Side-chain replacements in a helical minibinder against an IraD/Gp25-like protein

A surface that mixes charged side chains, exposed backbone and small nonpolar patches poses an awkward chemical problem: a binder must cover it while compensating the polar groups for the water they lose. The site considered here, on a bacterial IraD/Gp25-like domain-containing protein, is such a surface, assembled from helix, strand and loop residues. A 63-residue minibinder faces it with two helices. All complexes are modelled and all outcomes are predicted from those models, so neither is measured.

Target sequence: MSTDKLGRGLRFPPVTREGFGWVEGAAAVEQSIRAILLTEPGERIARPSFGVGLRRFLFAPNSLELRTQIRAAVTEALERDEARIRLEAVTVNTDPREATVLRIALRYEILGEPGAHNLVFPFYLNGGA

Starting binder sequence: SERERKIKKLKEFLEHLNNKIKSFQKQLKESSDGKRRADLKLMIRKHKEIAEVAKRMIKALEQ

Computed backbone of the complex, before any changes:
């Protein structure tokens, strides 16, 4: 069956071996990673541990200890919540132009896809200003 | 060869998945909280599903 099991009537184009299938797969995985980074534990009733919970780090001094705690929290959540990746590195560095912005940089591989993927996620210690 | 390199990478991925499953299973044995236990069972199920995908990919490459 090529249709959605829910019977919604919309069909996505077939995914080809020319790489479009893995692009859609990689995009879906990236979207999942972004959701994990943006979610607080308890926001998902069925998955109370889901999410990194970055809000607990808001308004803290930008110290090595803080950046280490964030790196550990991100690592734990991604290893728990996204099974399609093998996480290779998580680094948390201060934005070179703004001391209140942290750059959370991820390097990971996706099951069955050659090559490493990189994602940089900004975390604003002052809540988004 | 390229084929052998792909198989090796998939086996490494599978080992990584199995290690995570074992860790979640240990946590499940040690947990008495019903909501945490349900969450762990879902984590285990999802990781096992992806591990099965990895196994099928290896089998296809080995013929």
């Amino acid at each position: 069956m090529s249709t959605d099991k829910l019977g919604r009537g919309l069909r996505f184009p077939p995914v080809t071996r020319e790489g479009f299938g893995w692009v859609e797969g990689a995009a879906a995985v990236e979207q999942s990673i972004r959701a994990i980074l943006l979610t607080e534990p308890g926001e998902r009733i069925a998955r109370p541990s889901f999410g990194v919970g970055l809000r607990r780090f808001l308004f803290a001094p930008n110290s090595l200890e803080l950046r280490t705690q964030i790196r550990a929290a991100v690592t734990e959540a991604l290893e728990r919540d996204e099974a399609r990746i093998r996480l290779e590195a998580v680094t948390v560095n201060t934005d070179p132009r703004e001391a209140t912005v942290l750059r959370i940089a991820l390097r990971y591989e996706i099951l069955g896809e050659p090559g490493a993927h990189n994602l940089v996620f900004p975390f604003y210690l002052n809540g988004g200003a | 060869s390229e084929r052998e390199r792909k198989i090796k990478k998939l086996k490494e991925f599978l080992e990584h998945l199995n290690n995570k499953i074992k860790s979640f299973q240990k946590q499940l044995k040690e947990s008495s909280d019903g909501k945490r236990r349900a969450d762990l069972k879902l984590m285990i199920r999802k990781h096992k599903e992806i591990a099965e995908v990895a196994k099928r990919m290896i089998k296809a490459l080995e013929q």

Each trial makes one or more replacements in the binder and is compared with the parent, the best-ranked design up to that point.

The first trial, Ile50Ala, ranks far lower than the starting design. Ile50, on helix 2, rests against target Ala83 and Arg84, and alanine removes most of that nonpolar bulk. Lost packing is a plausible cause, but the variant cannot be placed reliably on the target, so its contacts are unknown. The starting design remains the parent.

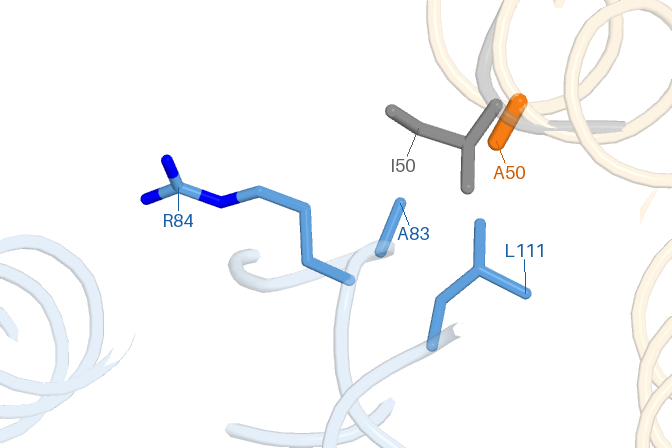
Ile50Ala overlaid on the parent's pose, with the old side chain in gray, the new one in orange and target Ala83, Arg84 and Leu111 in blue. Dashes in these pictures mark polar contacts in a single prediction; the text follows the consensus of the predictions, so the two can differ.

His16Gln, on helix 1, comes out far behind in the prediction. The histidine hydrogen-bonds to target Glu79 and lies against target Arg86. Glutamine can also form hydrogen bonds, which suggests that the shape of the ring matters as well as its polarity, although there is no dependable model of the variant complex to confirm this. His16 is retained.

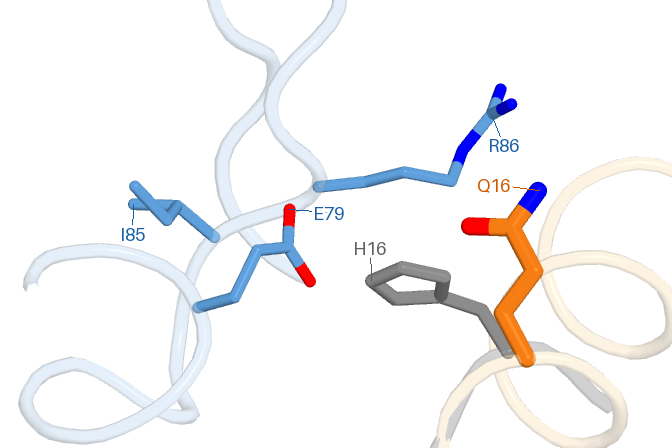
His16Gln overlaid on the parent's pose, beside target Glu79, Ile85 and Arg86.

With Lys35Ile, the ranking is essentially unchanged. This helix 2 lysine only grazes target Pro48, whereas isoleucine settles against it. A branched hydrocarbon suits a proline ring, but the added contact brings no clear predicted benefit and the replacement is not carried forward.

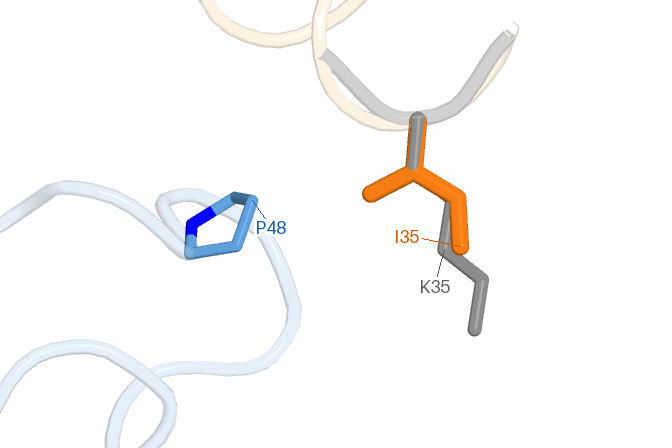
Lys35Ile near target Pro48, with the parent overlaid on the variant's pose.

Leu10Asn produces a large predicted gain. Leu10, on helix 1, has only marginal contact with target Leu111 and Gly112, and the asparagine merely brushes Leu111. These contacts do not explain the result, though a small polar residue may be easier to accommodate where leucine finds so little target surface to cover. The variant becomes the parent.

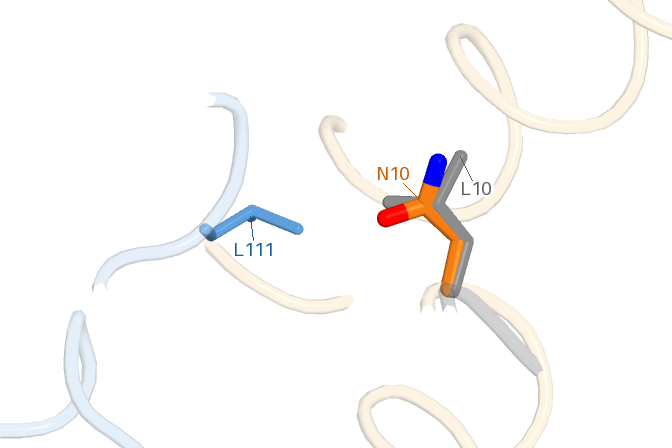
Leu10Asn near target Leu111, with the earlier binder overlaid on the variant's pose.

His16Tyr is far less likely to bind, by the model. Tyrosine lies against target Arg86 but gives up the histidine's hydrogen bond to target Glu79, and binder Lys20 loses its salt bridge to the same glutamate. Since neither glutamine nor tyrosine substitutes well, the position seems to prefer a ring that is both compact and polar. The parent is unchanged.

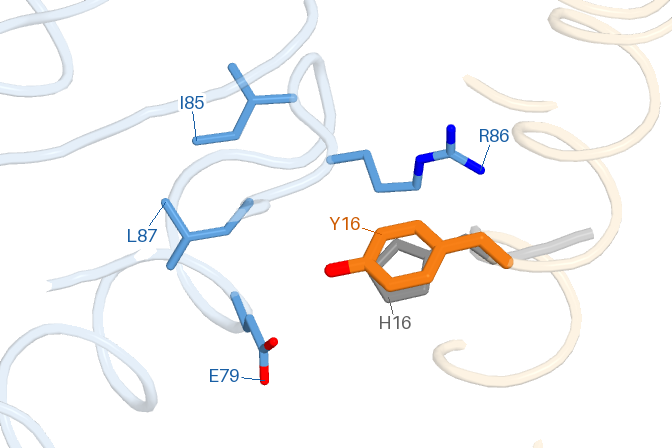
His16Tyr with target Glu79, Ile85, Arg86 and Leu87.

The double replacement Lys9His/Ile50Ala ranks higher than the parent. On helix 1, Lys9 forms a salt bridge with target Glu109; His9 instead fits against target Glu109, Gly112, Glu113 and Pro114 and hydrogen-bonds to the backbone of target Ile110. Ala50 gives up the isoleucine's packing and only skims target Ala83 and Leu111.

The binder also shifts on the target. Its Lys6 now meets target Pro114, its Asn10 hydrogen-bonds to the backbone of target Gly112, and its Phe13 reaches target Ile110. In exchange, target Glu79 loses the hydrogen bond from binder His16 and the salt bridge from binder Lys20, while binder Leu17 draws back from target Ala83. Ile50Ala alone is a large predicted loss in the starting design, so its effect may depend on the surrounding sequence and pose. The gain belongs to the pair, and both replacements are carried forward.

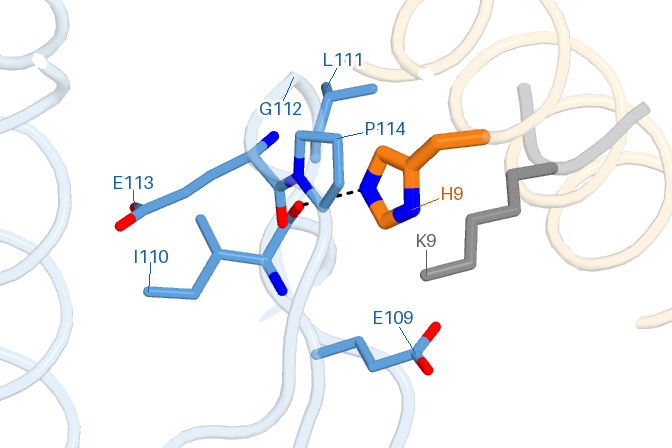
Lys9His with the target segment from Glu109 to Pro114.

Ala60Ile ranks level with the new parent. Ala60, near the end of helix 2, has no persistent contact with the target, and isoleucine only just reaches target Val15. The position appears too peripheral for the added bulk to matter, and alanine stays.

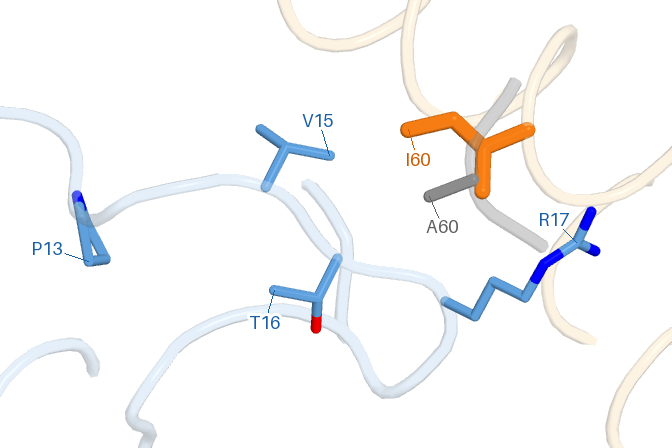
Ala60Ile with target Pro13, Val15, Thr16 and Arg17.

Leu17His/Phe24Leu, both on helix 1, gives a large predicted loss. His17 turns a glancing contact with target Ala83 into packing and a backbone hydrogen bond, while position 24 trades a faint contact with target Glu79 for one with target Arg80. Elsewhere, binder His9 gains a hydrogen bond to the backbone of target Gly112, but binder Asn10, Lys20 and Asp39 lose theirs to target Gly112, Glu79 and Ser49, respectively. Binder Glu12 comes against target Arg86, and also close to the like charge of target Glu109. The scattered costs may outweigh the new bonds, though neither replacement can be blamed individually. Neither is kept.

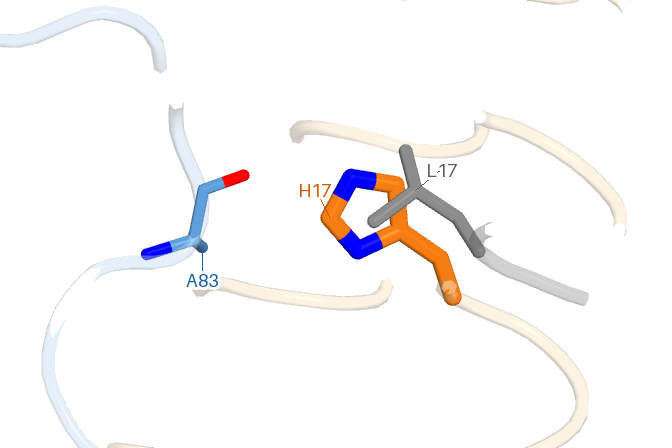
Leu17His beside target Ala83.

His47Met ranks worse. From helix 2, His47 hydrogen-bonds to the backbone of target Glu79 and rests on target Ala83, whereas methionine makes only light contact with those residues and with target Arg80. Its flexible side chain has no hydrogen-bond donor, so it probably leaves that stretch of backbone without a suitable partner. The histidine stays.

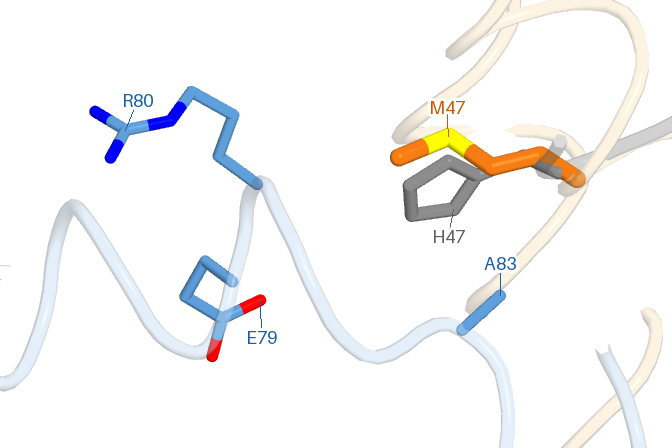
His47Met with target Glu79, Arg80 and Ala83.

Phe13Thr falls far behind in the prediction. The helix 1 phenylalanine spans two segments of the target, touching Arg84, Ile85 and Arg86 in one and Ile110 and Leu111 in the other. Threonine reaches only Leu111. Binder His16 and Lys20 recover their hydrogen bond and salt bridge to target Glu79, and binder Leu17 returns to target Ala83, but this apparently cannot make up for the broad face of the ring. Phe13 is retained.

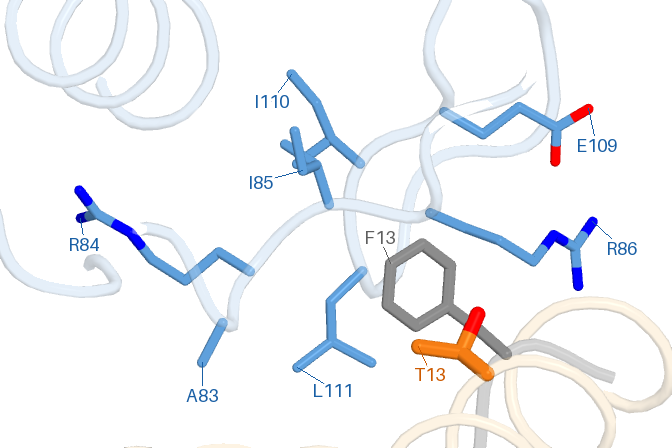
Phe13Thr with target Ala83 to Arg86 and Glu109 to Leu111.

At the same position, Phe13Glu ranks far lower than the parent. Glutamate forms a salt bridge with target Arg86 and keeps contact with target Leu111, and binder Leu17 again meets target Ala83. However, most of the ring's packing disappears, and the new negative charge sits near target Glu109. Repulsion may contribute, but neutral threonine also fares poorly, so lost nonpolar coverage is the likelier common cause. The replacement is set aside.

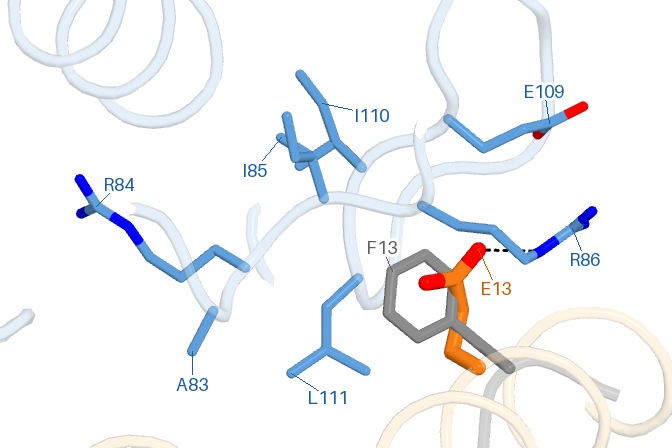
Phe13Glu among target residues including Arg86, Glu109 and Leu111.

Lys6Arg/Asn10Gln is less likely to bind, by the model. Both helix 1 positions keep their roles: Arg6 lies against target Pro114, and Gln10 hydrogen-bonds to the backbone of target Gly112. The contacts therefore offer no explanation, and the effects of the two longer side chains cannot be separated. The parent keeps Lys6 and Asn10.

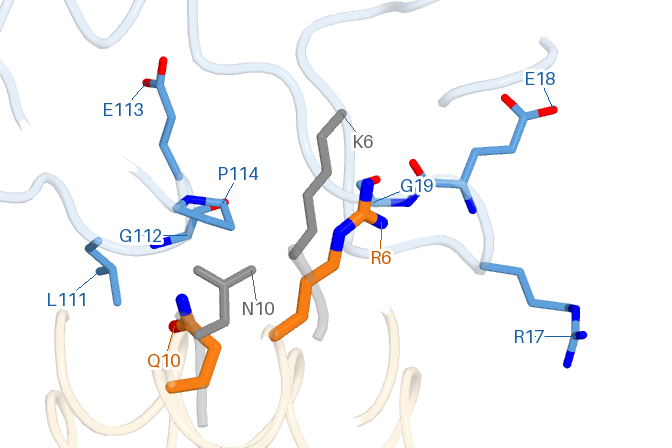
Lys6Arg/Asn10Gln with target Arg17 to Gly19 and Leu111 to Pro114.

Val53Leu leaves the prediction about where it stands. On helix 2, valine contacts target Trp22 and Leu111. Leucine keeps Leu111 and exchanges Trp22 for target Phe12 and Phe20, while binder Met57 also comes to rest on Leu111. One set of nonpolar contacts seems to serve about as well as the other, and the parent is unchanged.

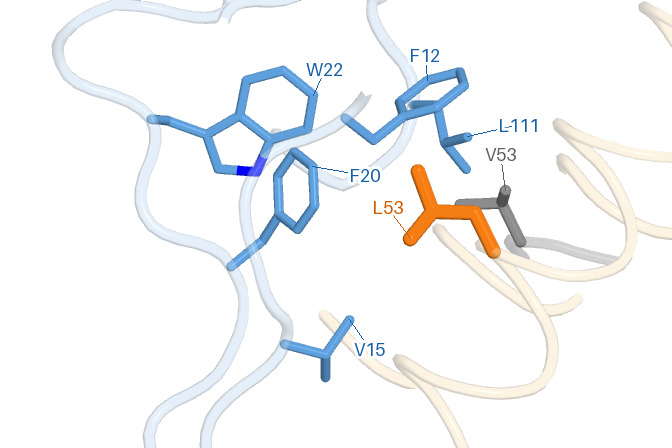
Val53Leu with target Phe12, Val15, Phe20, Trp22 and Leu111.

His9Gln comes out behind in the prediction. Whereas histidine nestles against target Glu109 and the Gly112 to Pro114 loop and bonds to the backbone of target Ile110, glutamine makes no lasting contact. Binder Asn10 also loses its hydrogen bond to Gly112. Binder His16 and Lys20 regain their hydrogen bond and salt bridge to target Glu79, and binder Asp39 pairs with target Arg47, without offsetting the loss. This single replacement supports a role for His9 in holding helix 1 against the loop, and the histidine is kept.

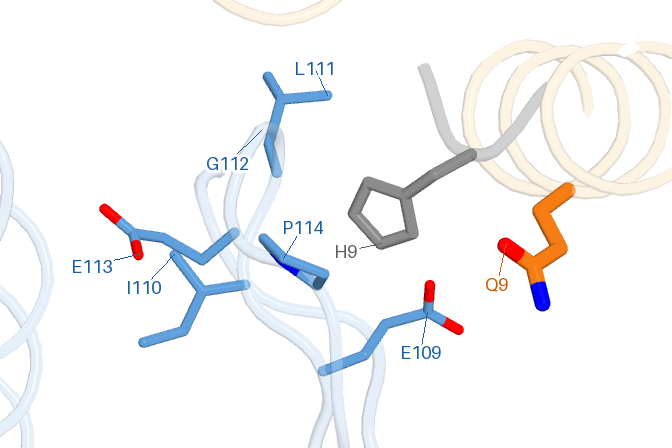
His9Gln with the target segment from Glu109 to Pro114.

Met43Tyr yields a predicted gain. Both side chains lie against target Arg80 from helix 2, but with tyrosine present, binder Phe24 and His47 also close in on that arginine. Aromatic rings suit its flat, positively charged guanidinium group and its aliphatic stem, so a more complete enclosure of Arg80 is a reasonable explanation. The variant becomes the parent.

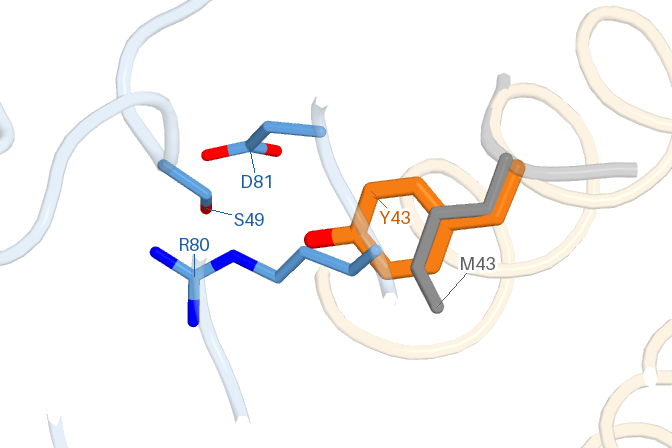
Met43Tyr with target Ser49, Arg80 and Asp81.

Phe13Lys/His16Tyr ranks far worse. In the parent, both positions contact target Arg86, and Phe13 extends across to target Ile110 and Leu111. The variant has no trustworthy placement, but lysine would presumably bring positive charge near target Arg84 and Arg86 while removing the ring. His16Tyr is also unfavorable alone in an earlier parent, so the loss cannot be assigned to lysine only. Neither replacement is kept.

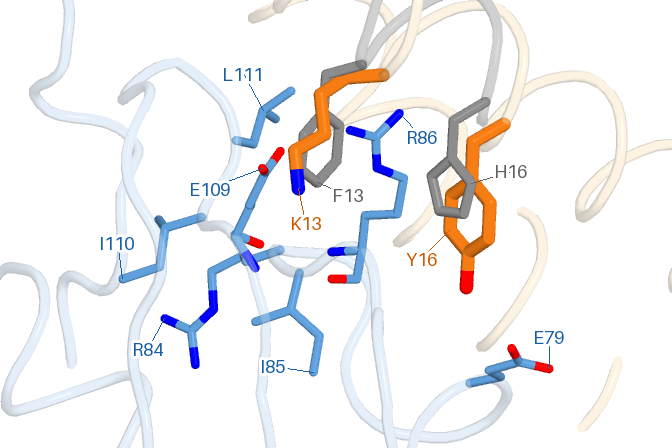
Phe13Lys/His16Tyr overlaid on the parent's pose, with target Glu79, Arg84 to Arg86 and Glu109 to Leu111.

His16Asp/Ala50Tyr ranks lower than the parent. Aspartate, like histidine, lies against target Arg86, and tyrosine extends the contact at position 50 from target Ala83 to Arg84 and Leu111 as well. Binder His9 gains a hydrogen bond to target Glu109, binder Glu12 forms a salt bridge with Arg86, and binder Lys20 moves its backbone hydrogen bond from target Glu79 to Ile85. These added interactions do not account for the decline, which could stem from either replacement. The parent stands.

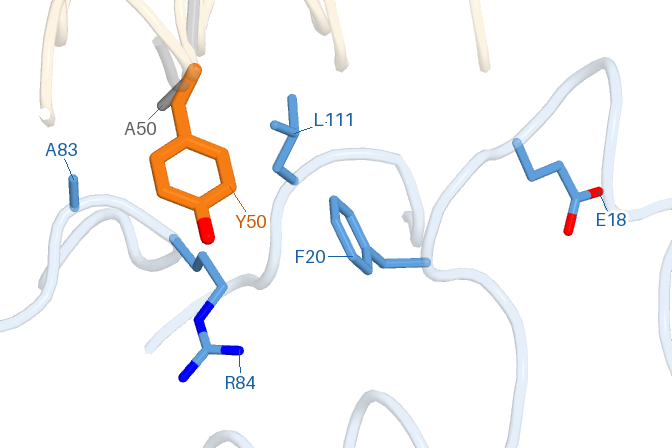
Ala50Tyr with target Glu18, Phe20, Ala83, Arg84 and Leu111.

The best design overall carries Lys9His/Leu10Asn/Met43Tyr/Ile50Ala. It ranks far higher than the starting design, and its interface is predicted with confidence.

Final binder sequence: SERERKIKHNKEFLEHLNNKIKSFQKQLKESSDGKRRADLKLYIRKHKEAAEVAKRMIKALEQ

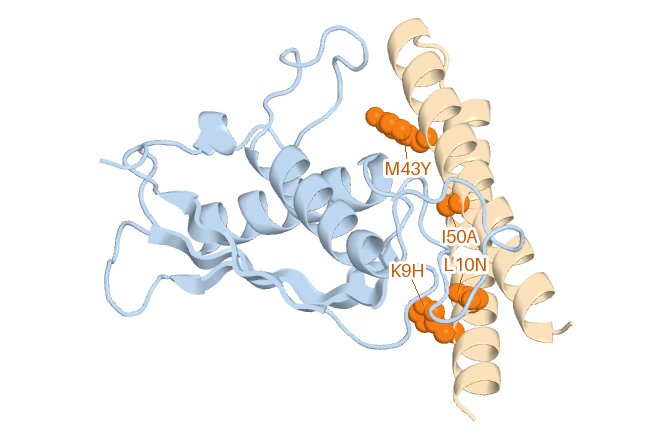
The whole final complex, with the target in pale blue, the binder in pale orange and the side chains that differ from the start as orange spheres.

Against this target, the predictions favor rings that cover the surface, combined with polar groups that meet exposed backbone. On binder helix 1, they favor phenylalanine at position 13, bridging target Arg84 to Arg86 and Ile110 to Leu111. Histidine at 9 and asparagine at 10 supply hydrogen bonds to the target backbone between Ile110 and Glu113, and the compact histidine at 16 is preferred beside target Arg86. On helix 2, the predictions favor tyrosine at 43, which joins binder Phe24 around target Arg80, and histidine at 47, which bonds to the backbone of target Glu79, as does binder Lys20. Position 53 accepts either valine or leucine against target Leu111, while alanine at 50 is supported only in the company of His9 and Asn10.

The predictions disfavor small or charged residues at binder position 13, leucine at 10, and the alternatives tried for the histidines at 9, 16 and 47. Isoleucine at the peripheral positions 35 and 60 makes little difference. Despite the target's many charges, variants that gain salt bridges while giving up ring packing or backbone hydrogen bonds rank lower, so the predictions argue against that exchange.